Designing a minibinder against a cupin from Planctomycetota

Target cupin sequence: MADPHPLPNPVIDARPLGAALATAKTTVLAKTTAFEIIRLVVPAGKTIPEHQAKGDITVHCLEGCVDFMVGTITRRLEAGLLLSVPQGERHAVHGIDDASLILPRFCGRHDKRETAARMIHHDHPNPVPVLQGQAA

Starting minibinder sequence: MTEEEKKELEELAERMKKVLEEYGNDTEKIGMSEADFYQIQILIFYVADGKPIEALLPSEEERQEMKKKLKYYLKKN

Co-folded model of the target and the binder:
Amino acid sequence: MADPHPLPNPVIDARPLGAALATAKTTVLAKTTAFEIIRLVVPAGKTIPEHQAKGDITVHCLEGCVDFMVGTITRRLEAGLLLSVPQGERHAVHGIDDASLILPRFCGRHDKRETAARMIHHDHPNPVPVLQGQAA
Amino acid sequence: MTEEEKKELEELAERMKKVLEEYGNDTEKIGMSEADFYQIQILIFYVADGKPIEALLPSEEERQEMKKKLKYYLKKN
Repeated sequence: MADPHPLPNPVIDARPLGAALATAKTTVLAKTTAFEIIRLVVPAGKTIPEHQAKGDITVHCLEGCVDFMVGTITRRLEAGLLLSVPQGERHAVHGIDDASLILPRFCGRHDKRETAARMIHHDHPNPVPVLQGQAA
Repeated sequence: MTEEEKKELEELAERMKKVLEEYGNDTEKIGMSEADFYQIQILIFYVADGKPIEALLPSEEERQEMKKKLKYYLKKN
């Protein structure tokens, strides 16, 4: 049975999508037990409502433009700009232009425990409900 | 997309919206990945706005993937 372990050091194309952005969807670029890297695609005019992440995230706008709302502050992210959001800090994202962003998320201990509890019969680091936050 | 599939996706999206609201969009408590959360949220907006789901999920493969994803999280919550 083929082992789904990732190839050593896969090269992931995380460049701006350019013309392909109009048909792109949010995808997972890389995932390990320690982190997940998401290409987030936010269409113009759409708002991902306020929520919080399972771990610390960095949000790096590659193309287009979004308003990123963290707590009570709205920050505009255009191509090249980034910010970080600590685990548990609520945030929302509104597309000003069609945008893609690279969003690495570090899996907190809470994330590992919740994932194990819900998918214990799937790929998981260990069948262990481990829930610890990442301190700042 | 058939009318039956459209109705199914709309129903699943509305049920998932209620679950997410009950949990305050806390993906950790729901056990939902960030990527799934983002993809599901946009579907919920399309359904709420009456926008064509085919514009978001144009291929049958994408629609089947979304249905499986929604059913998984709804079964667990």

Every structure and binding outcome here is computed rather than measured, so each is at best a plausible estimate.

1. Problem: Is the binder variant Met32Gln a predicted improvement over the template, meaning the best design so far, here the starting sequence? Solution: No, it's a step backward. The binder's loop residue Met32 only grazes target Lys54, yet with the more polar glutamine the binder cannot be placed reliably on the target. So faint a contact does not explain the setback.

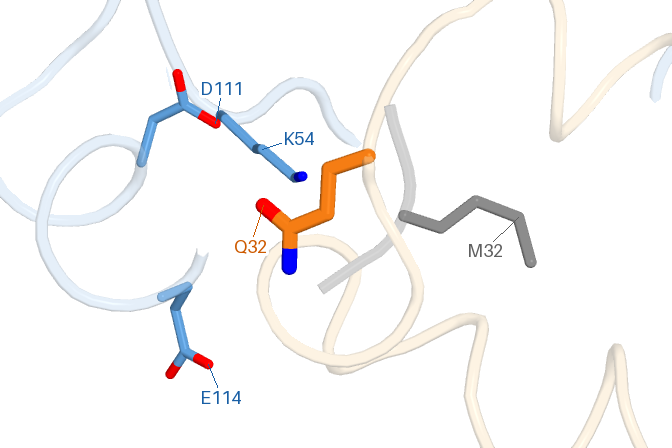
Met32Gln overlaid on the template's pose, with the old side chain gray, the new one orange, and target Lys54, Asp111 and Glu114 blue. Here and below, any dashes link polar atoms that lie close in one sampled model; the discussion ignores those that don't recur across predictions.

2. Problem: Does Lys51Leu favour predicted binding or disfavour it? Solution: It disfavours it. Binder Lys51 sits in a loop with no consistent target contact, and trading its charge for a hydrophobic side chain leaves the binding arrangement uncertain. The contacts offer no reason why.

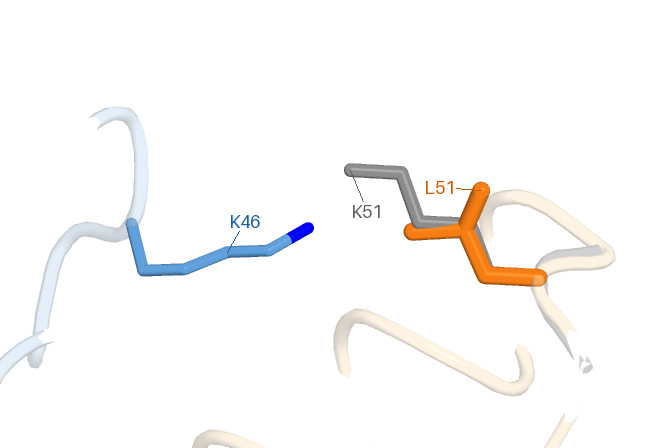
Lys51Leu overlaid on the template's pose, with target Lys46.

3. Problem: Does Ile30Asp make this a better binder? Solution: No, it is predicted to be about the same. Neither isoleucine nor aspartate holds a contact with the target from this binder loop. The binder shifts and its Phe45 leaves target Thr47, at no apparent net cost. The swap is not kept.

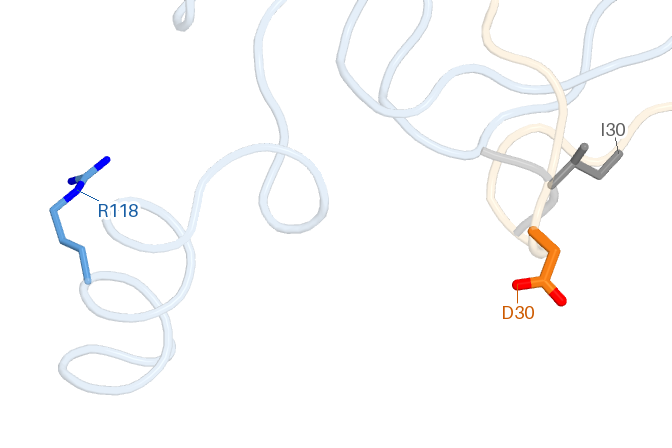
Ile30Asp, shown with target Arg118.

4. Problem: Is the Glu34Lys variant an improvement over the template for binding the target? Solution: No, it's a predicted step backward. Glu34, in the binder's second helix, rests against target Ala53 and Arg105 and hydrogen-bonds to the backbone of target Lys54. With lysine, no dependable complex emerges. A positive side chain probably fits poorly beside these basic residues.

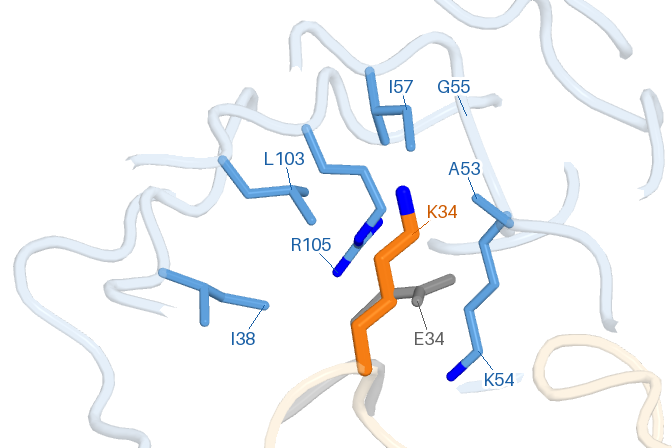
Glu34Lys overlaid on the template's pose, with target residues including Ala53, Lys54 and Arg105.

5. Problem: Does Phe45Gln favour binding or disfavour it? Solution: It strongly favours it in the prediction, and this variant becomes the template. Phe45, in the binder's second helix, lies against target Thr47 and Ile48. Glutamine lies against target Lys46 and Thr47 and hydrogen-bonds to the Thr47 backbone, which a phenyl ring cannot do. The binder also shifts: its Ile42 gains target Lys46 and Ile48, its Glu62 meets target Lys25, and its Tyr38 loses a hydrogen bond to target His51. The gain plausibly reflects both an amide suited to the strand's available backbone and the new seating.

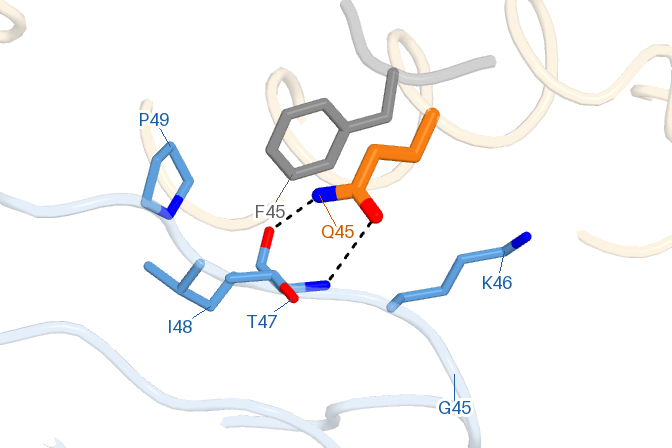
Phe45Gln, shown with the target stretch from Gly45 to Pro49.

6. Problem: Does Tyr38Asp make the new template a better binder? Solution: No, a far worse one is predicted. From the binder's second helix, Tyr38 spans target Thr26, Ile38, Leu40, Ile48, His51 and Leu103. Aspartate reaches only Thr26, Leu40 and Ile48, and binder Glu34 loses its hold on target Ala53 and the Lys54 backbone. A short, charged side chain seems ill suited to covering this broad, largely hydrophobic patch.

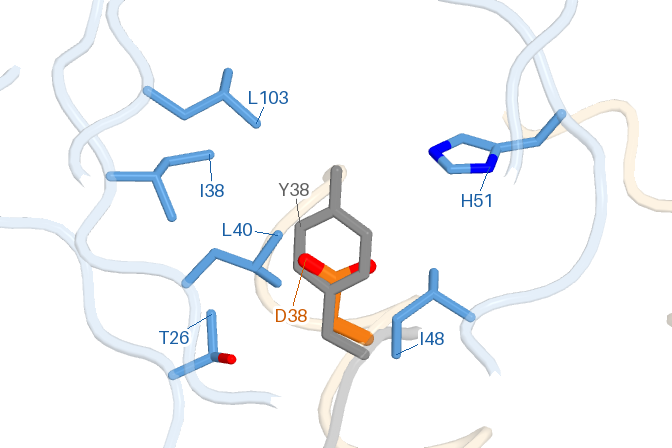
Tyr38Asp, shown with target Thr26, Ile38, Leu40, Ile48, His51 and Leu103.

7. Problem: Is the Phe37Tyr variant an improvement over the template? Solution: No, modelled binding takes a step backward. Phe37, in the binder's second helix, nestles against target Ile48, Pro49 and His51. Tyrosine keeps Ile48 and His51 but exchanges the Pro49 packing for a backbone hydrogen bond. Binder Glu34 gains a hydrogen bond to target His51 while losing its bond to the Lys54 backbone and its salt bridge with Arg105. Those losses may outweigh the new bonds.

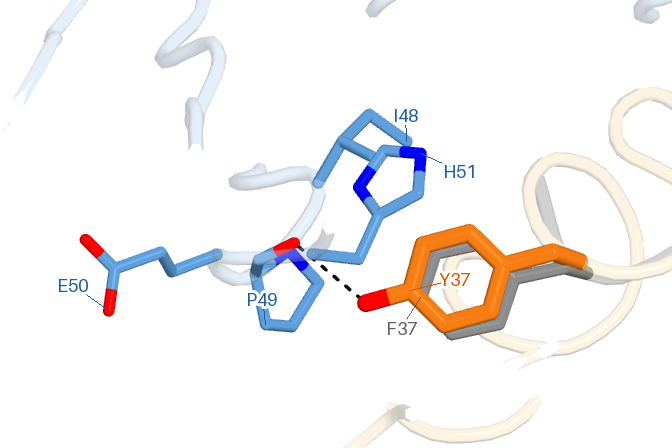
Phe37Tyr, shown with target Ile48, Pro49, Glu50 and His51.

8. Problem: Does Phe37His favour predicted binding or disfavour it? Solution: It strongly disfavours it. The smaller, more polar ring retains target His51 but gives up Ile48 and Pro49. The binder moves, and its Glu34 loses both target Ala53 and the Arg105 salt bridge. Taken with the tyrosine result, this suggests that the site prefers a wholly nonpolar ring.

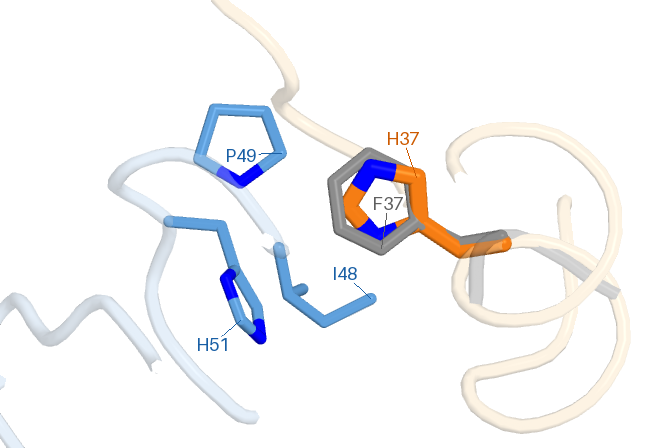
Phe37His, shown with target Ile48, Pro49 and His51.

9. Problem: Does Glu62Ser make this a better binder? Solution: No, it is expected to be much worse. Glu62, in the binder's third helix, lies along target Lys25 and forms a salt bridge with it. Serine, short and neutral, hardly reaches that lysine, and the backbone of binder Gly24 also loses its hydrogen bond to target Arg90. The missing charge pair is a likely cause.

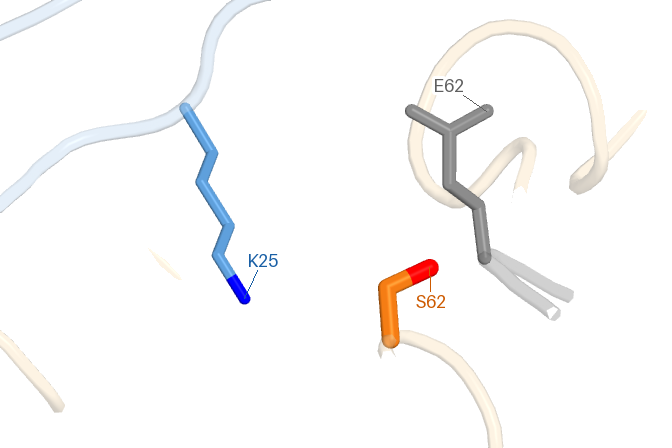
Glu62Ser, shown with target Lys25.

10. Problem: Is the Glu62Leu variant an improvement over the template? Solution: No, it's a large step backward in computed binding. Leucine still leans on target Lys25 but cannot form the salt bridge. Hydrogen bonds from binder Gly24 to target Arg90 and from binder Glu34 to target Lys54 also disappear. Since serine and leucine both fare badly, the negative charge appears to matter more than contact alone.

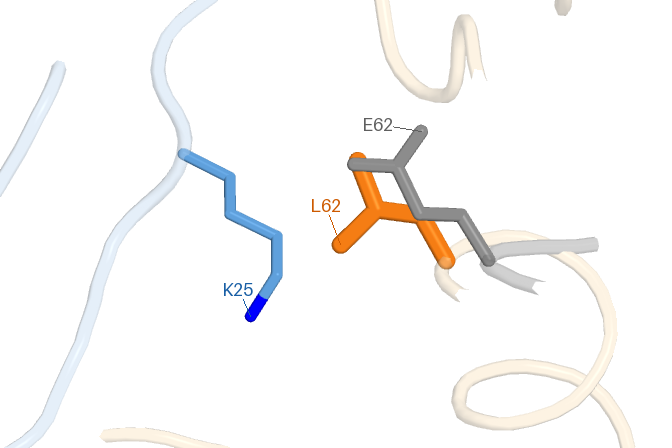
Glu62Leu, shown with target Lys25.

11. Problem: Does Asn25Ser favour binding or disfavour it? Solution: It is predicted to disfavour it heavily. The binder's loop residue Asn25 hydrogen-bonds to the backbone of target Glu50 and sits against target His51. Serine merely brushes these residues and Pro49, while binder Ile42 loses target Lys46. Although serine can form hydrogen bonds, it is probably too short to make this one.

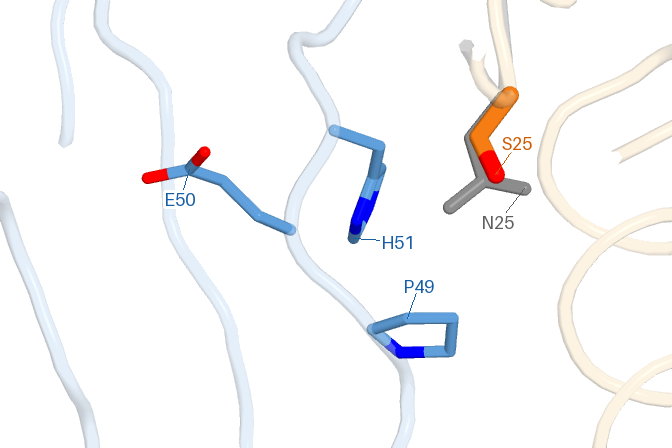
Asn25Ser, shown with target Pro49, Glu50 and His51.

12. Problem: Does Glu34Lys make a better binder now that the template carries Gln45? Solution: No, a far worse one, by prediction. In this template, binder Glu34 adds a salt bridge with target Arg105 to its earlier contacts, although it also lies near the like charge of target Glu36. Lysine might seem a good partner for Glu36, but the variant has no well-defined placement. Repulsion from Arg105 and the loss of glutamate's bonds presumably count for more.

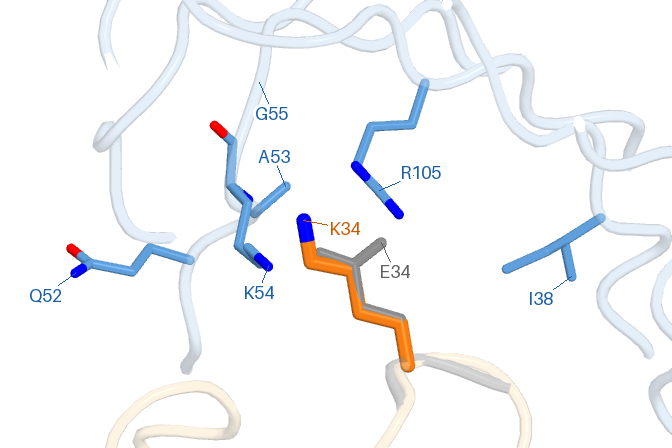
Glu34Lys overlaid on the Gln45 template's pose, with target residues including Gln52, Ala53, Lys54 and Arg105.

13. Problem: Is the Tyr38Lys variant an improvement over the template? Solution: No, predicted binding falls a long way. Binder Tyr38 covers the patch around target Ile38, Leu40, Ile48 and Leu103, whereas the lysine variant finds no convincing fit. Lysine is long but lacks a flat ring, and it would probably bring a charge into nonpolar surroundings.

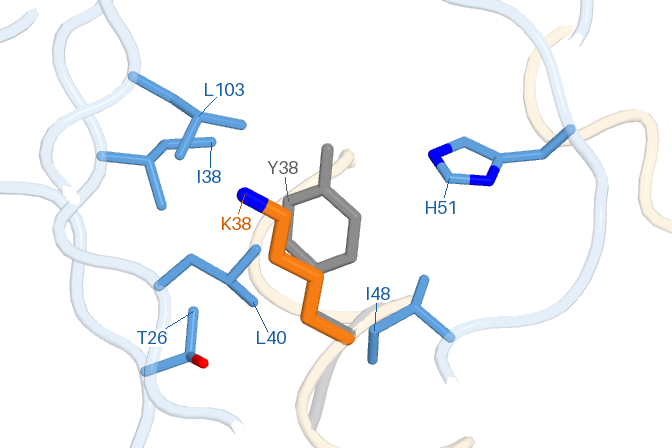
Tyr38Lys overlaid on the template's pose, with target Thr26, Ile38, Leu40, Ile48, His51 and Leu103.

14. Problem: Does Glu34Ser favour modelled binding or disfavour it? Solution: It disfavours it sharply. Serine removes the carboxylate that pairs with target Arg105, and the binder's position on the target becomes uncertain. Because a neutral swap also does badly, the trouble with lysine is probably more than repulsion. Glutamate's own reach and bonds appear to be needed.

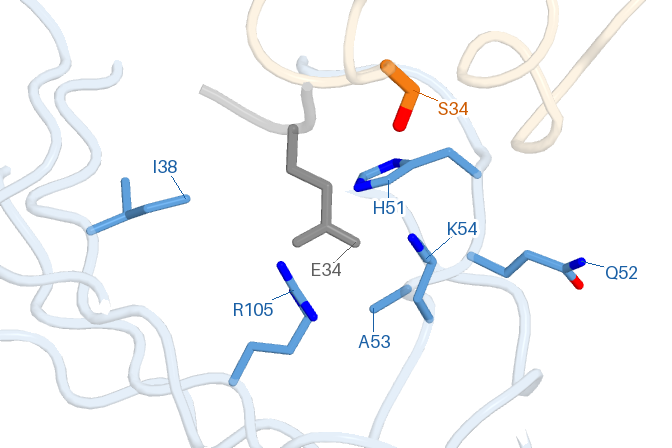
Glu34Ser overlaid on the template's pose, with target residues including Ala53, Lys54 and Arg105.

15. Problem: Does Asn25Asp make this a better binder? Solution: No, a worse one is predicted. Aspartate gains a salt bridge with target Arg90 but gives up the bond to the target's Glu50 backbone and the contact with His51. It matches asparagine in size yet lacks the amide's hydrogen-bond donor. Together with the serine variant, this suggests that the position needs both reach and a donor.

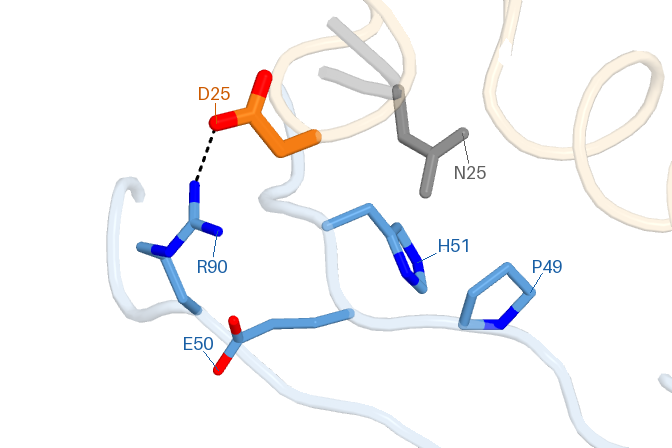
Asn25Asp, shown with target Pro49, Glu50, His51 and Arg90.

16. Problem: Is the Leu57Tyr variant an improvement over the template? Solution: No, its predicted binding is on par. Both side chains rest on target Lys25 from a binder loop. With tyrosine present, binder Glu62 no longer packs against that lysine, so the larger ring may simply trade one contact for another. The template keeps Leu57.

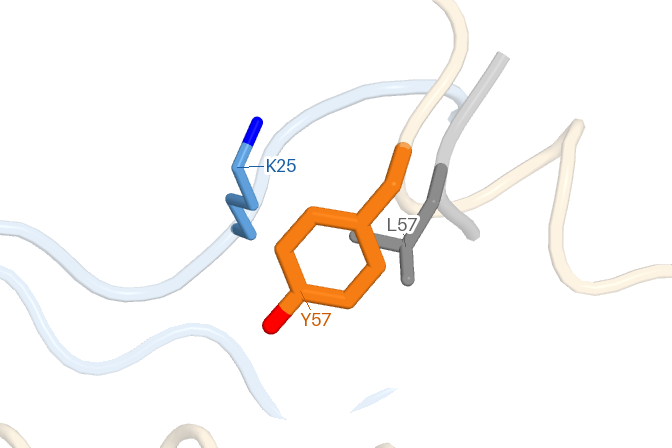
Leu57Tyr, shown with target Lys25.

17. Problem: Does Gln45Val favour binding or disfavour it? Solution: It greatly disfavours it, as computed. Binder Gln45 lies along target Lys46 and Thr47 and bonds to the Thr47 backbone, while the valine variant cannot be positioned with any assurance. Valine, like the original phenylalanine, has no side-chain hydrogen-bonding group, which supports the idea that the amide matters here.

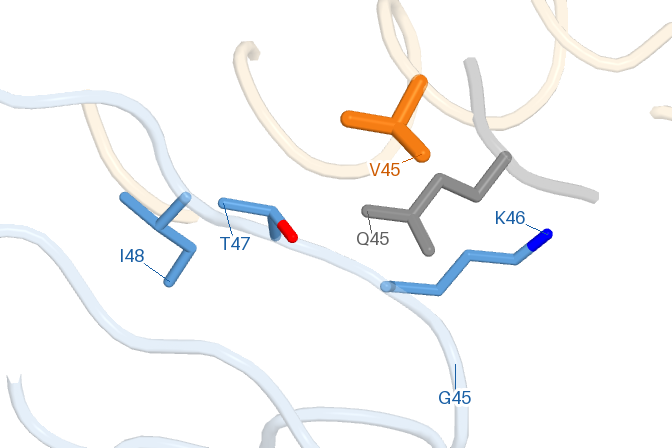
Gln45Val overlaid on the template's pose, with target Gly45, Lys46, Thr47 and Ile48.

18. Problem: Does Tyr38Leu make this a better binder? Solution: No, it is predicted to be far worse. Leucine keeps target Ile38, Leu40 and Ile48 but misses Thr26, His51 and Leu103. Binder Glu34 picks up target Ile38 while losing its bond to the Lys54 backbone and its Arg105 salt bridge. Hydrophobicity alone seems insufficient, and leucine, aspartate and lysine all lack the breadth of tyrosine's ring.

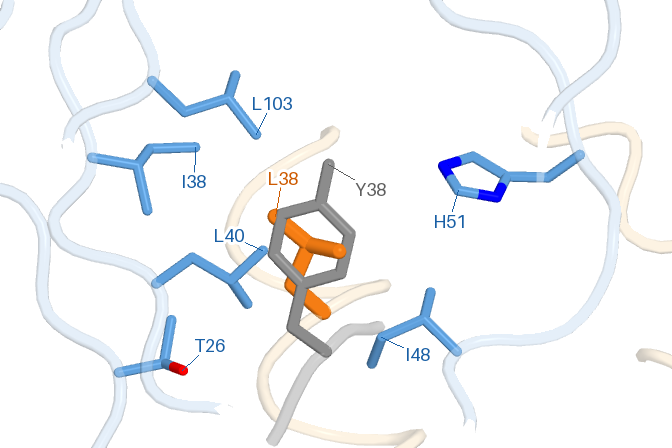
Tyr38Leu, shown with target Thr26, Ile38, Leu40, Ile48, His51 and Leu103.

19. Problem: Is the Thr27Leu variant an improvement over the template? Solution: Yes, it's a predicted improvement, and the swap is kept. The binder's loop residue Thr27 only skims target Gln52. Leucine lightly touches target His51, Gln52 and Lys54, and binder Glu34 gains packing against Lys54. The larger side chain may help this target loop settle against the binder, though such light contacts explain the gain only partly.

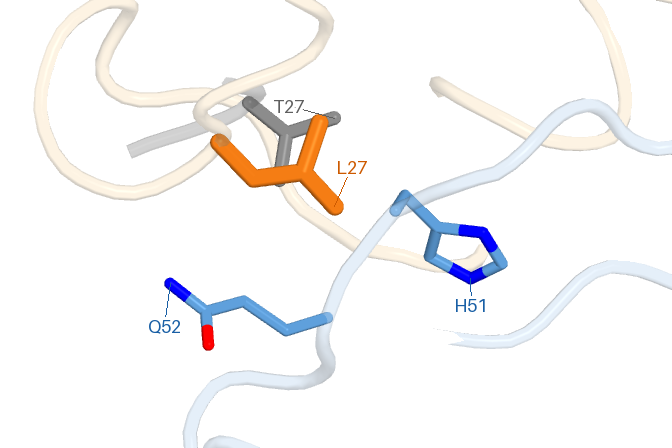
Thr27Leu, shown with target His51 and Gln52.

The best design overall is Thr27Leu+Phe45Gln. It is predicted to bind far better than the starting design, and its interface is modelled with confidence.

Final minibinder sequence: MTEEEKKELEELAERMKKVLEEYGNDLEKIGMSEADFYQIQILIQYVADGKPIEALLPSEEERQEMKKKLKYYLKKN

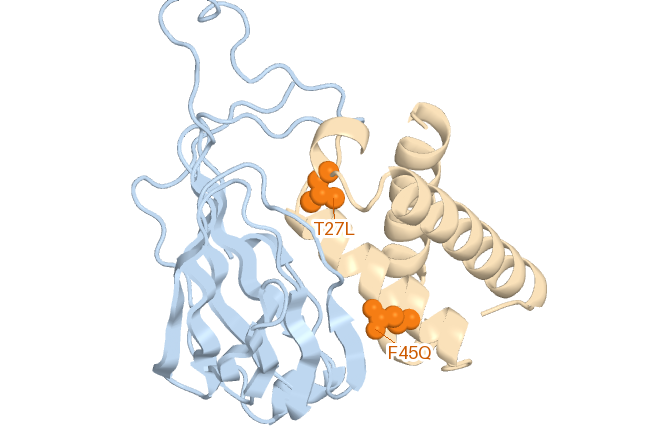
The whole final complex, with the target pale blue, the binder pale orange, and the Thr27Leu+Phe45Gln side chains as orange spheres.

The predictions favour a binder whose second helix lays two aromatic rings on the target. Binder Tyr38 covers the patch around target Ile38, Leu40, Ile48 and Leu103, while the nonpolar ring of binder Phe37 meets target Ile48, Pro49 and His51. Binder Ala35, Gln39, Gln41, Ile42, Tyr46 and Asp49 add contacts along the same helix, but no variant tests them.

Around those rings, the predictions favour polar side chains that reach the target's backbone: binder Asn25 to target Glu50, binder Glu34 to target Lys54, and binder Gln45 to target Thr47. They also favour glutamates at binder positions 34 and 62, paired with target Arg105 and Lys25 respectively, and leucine over threonine at binder position 27.

The swaps to avoid, by these predictions, are those that replace the binder's Tyr38 ring with a charged or aliphatic side chain, add polarity to Phe37, remove either of those glutamates, or replace the amides at 25 and 45. Binder positions 30 and 57 tolerate the swaps tried, whereas Met32 and Lys51 are better retained despite their sparse initial contacts. A new hydrogen bond or salt bridge is no guarantee of better predicted binding when it displaces contacts the binder already makes.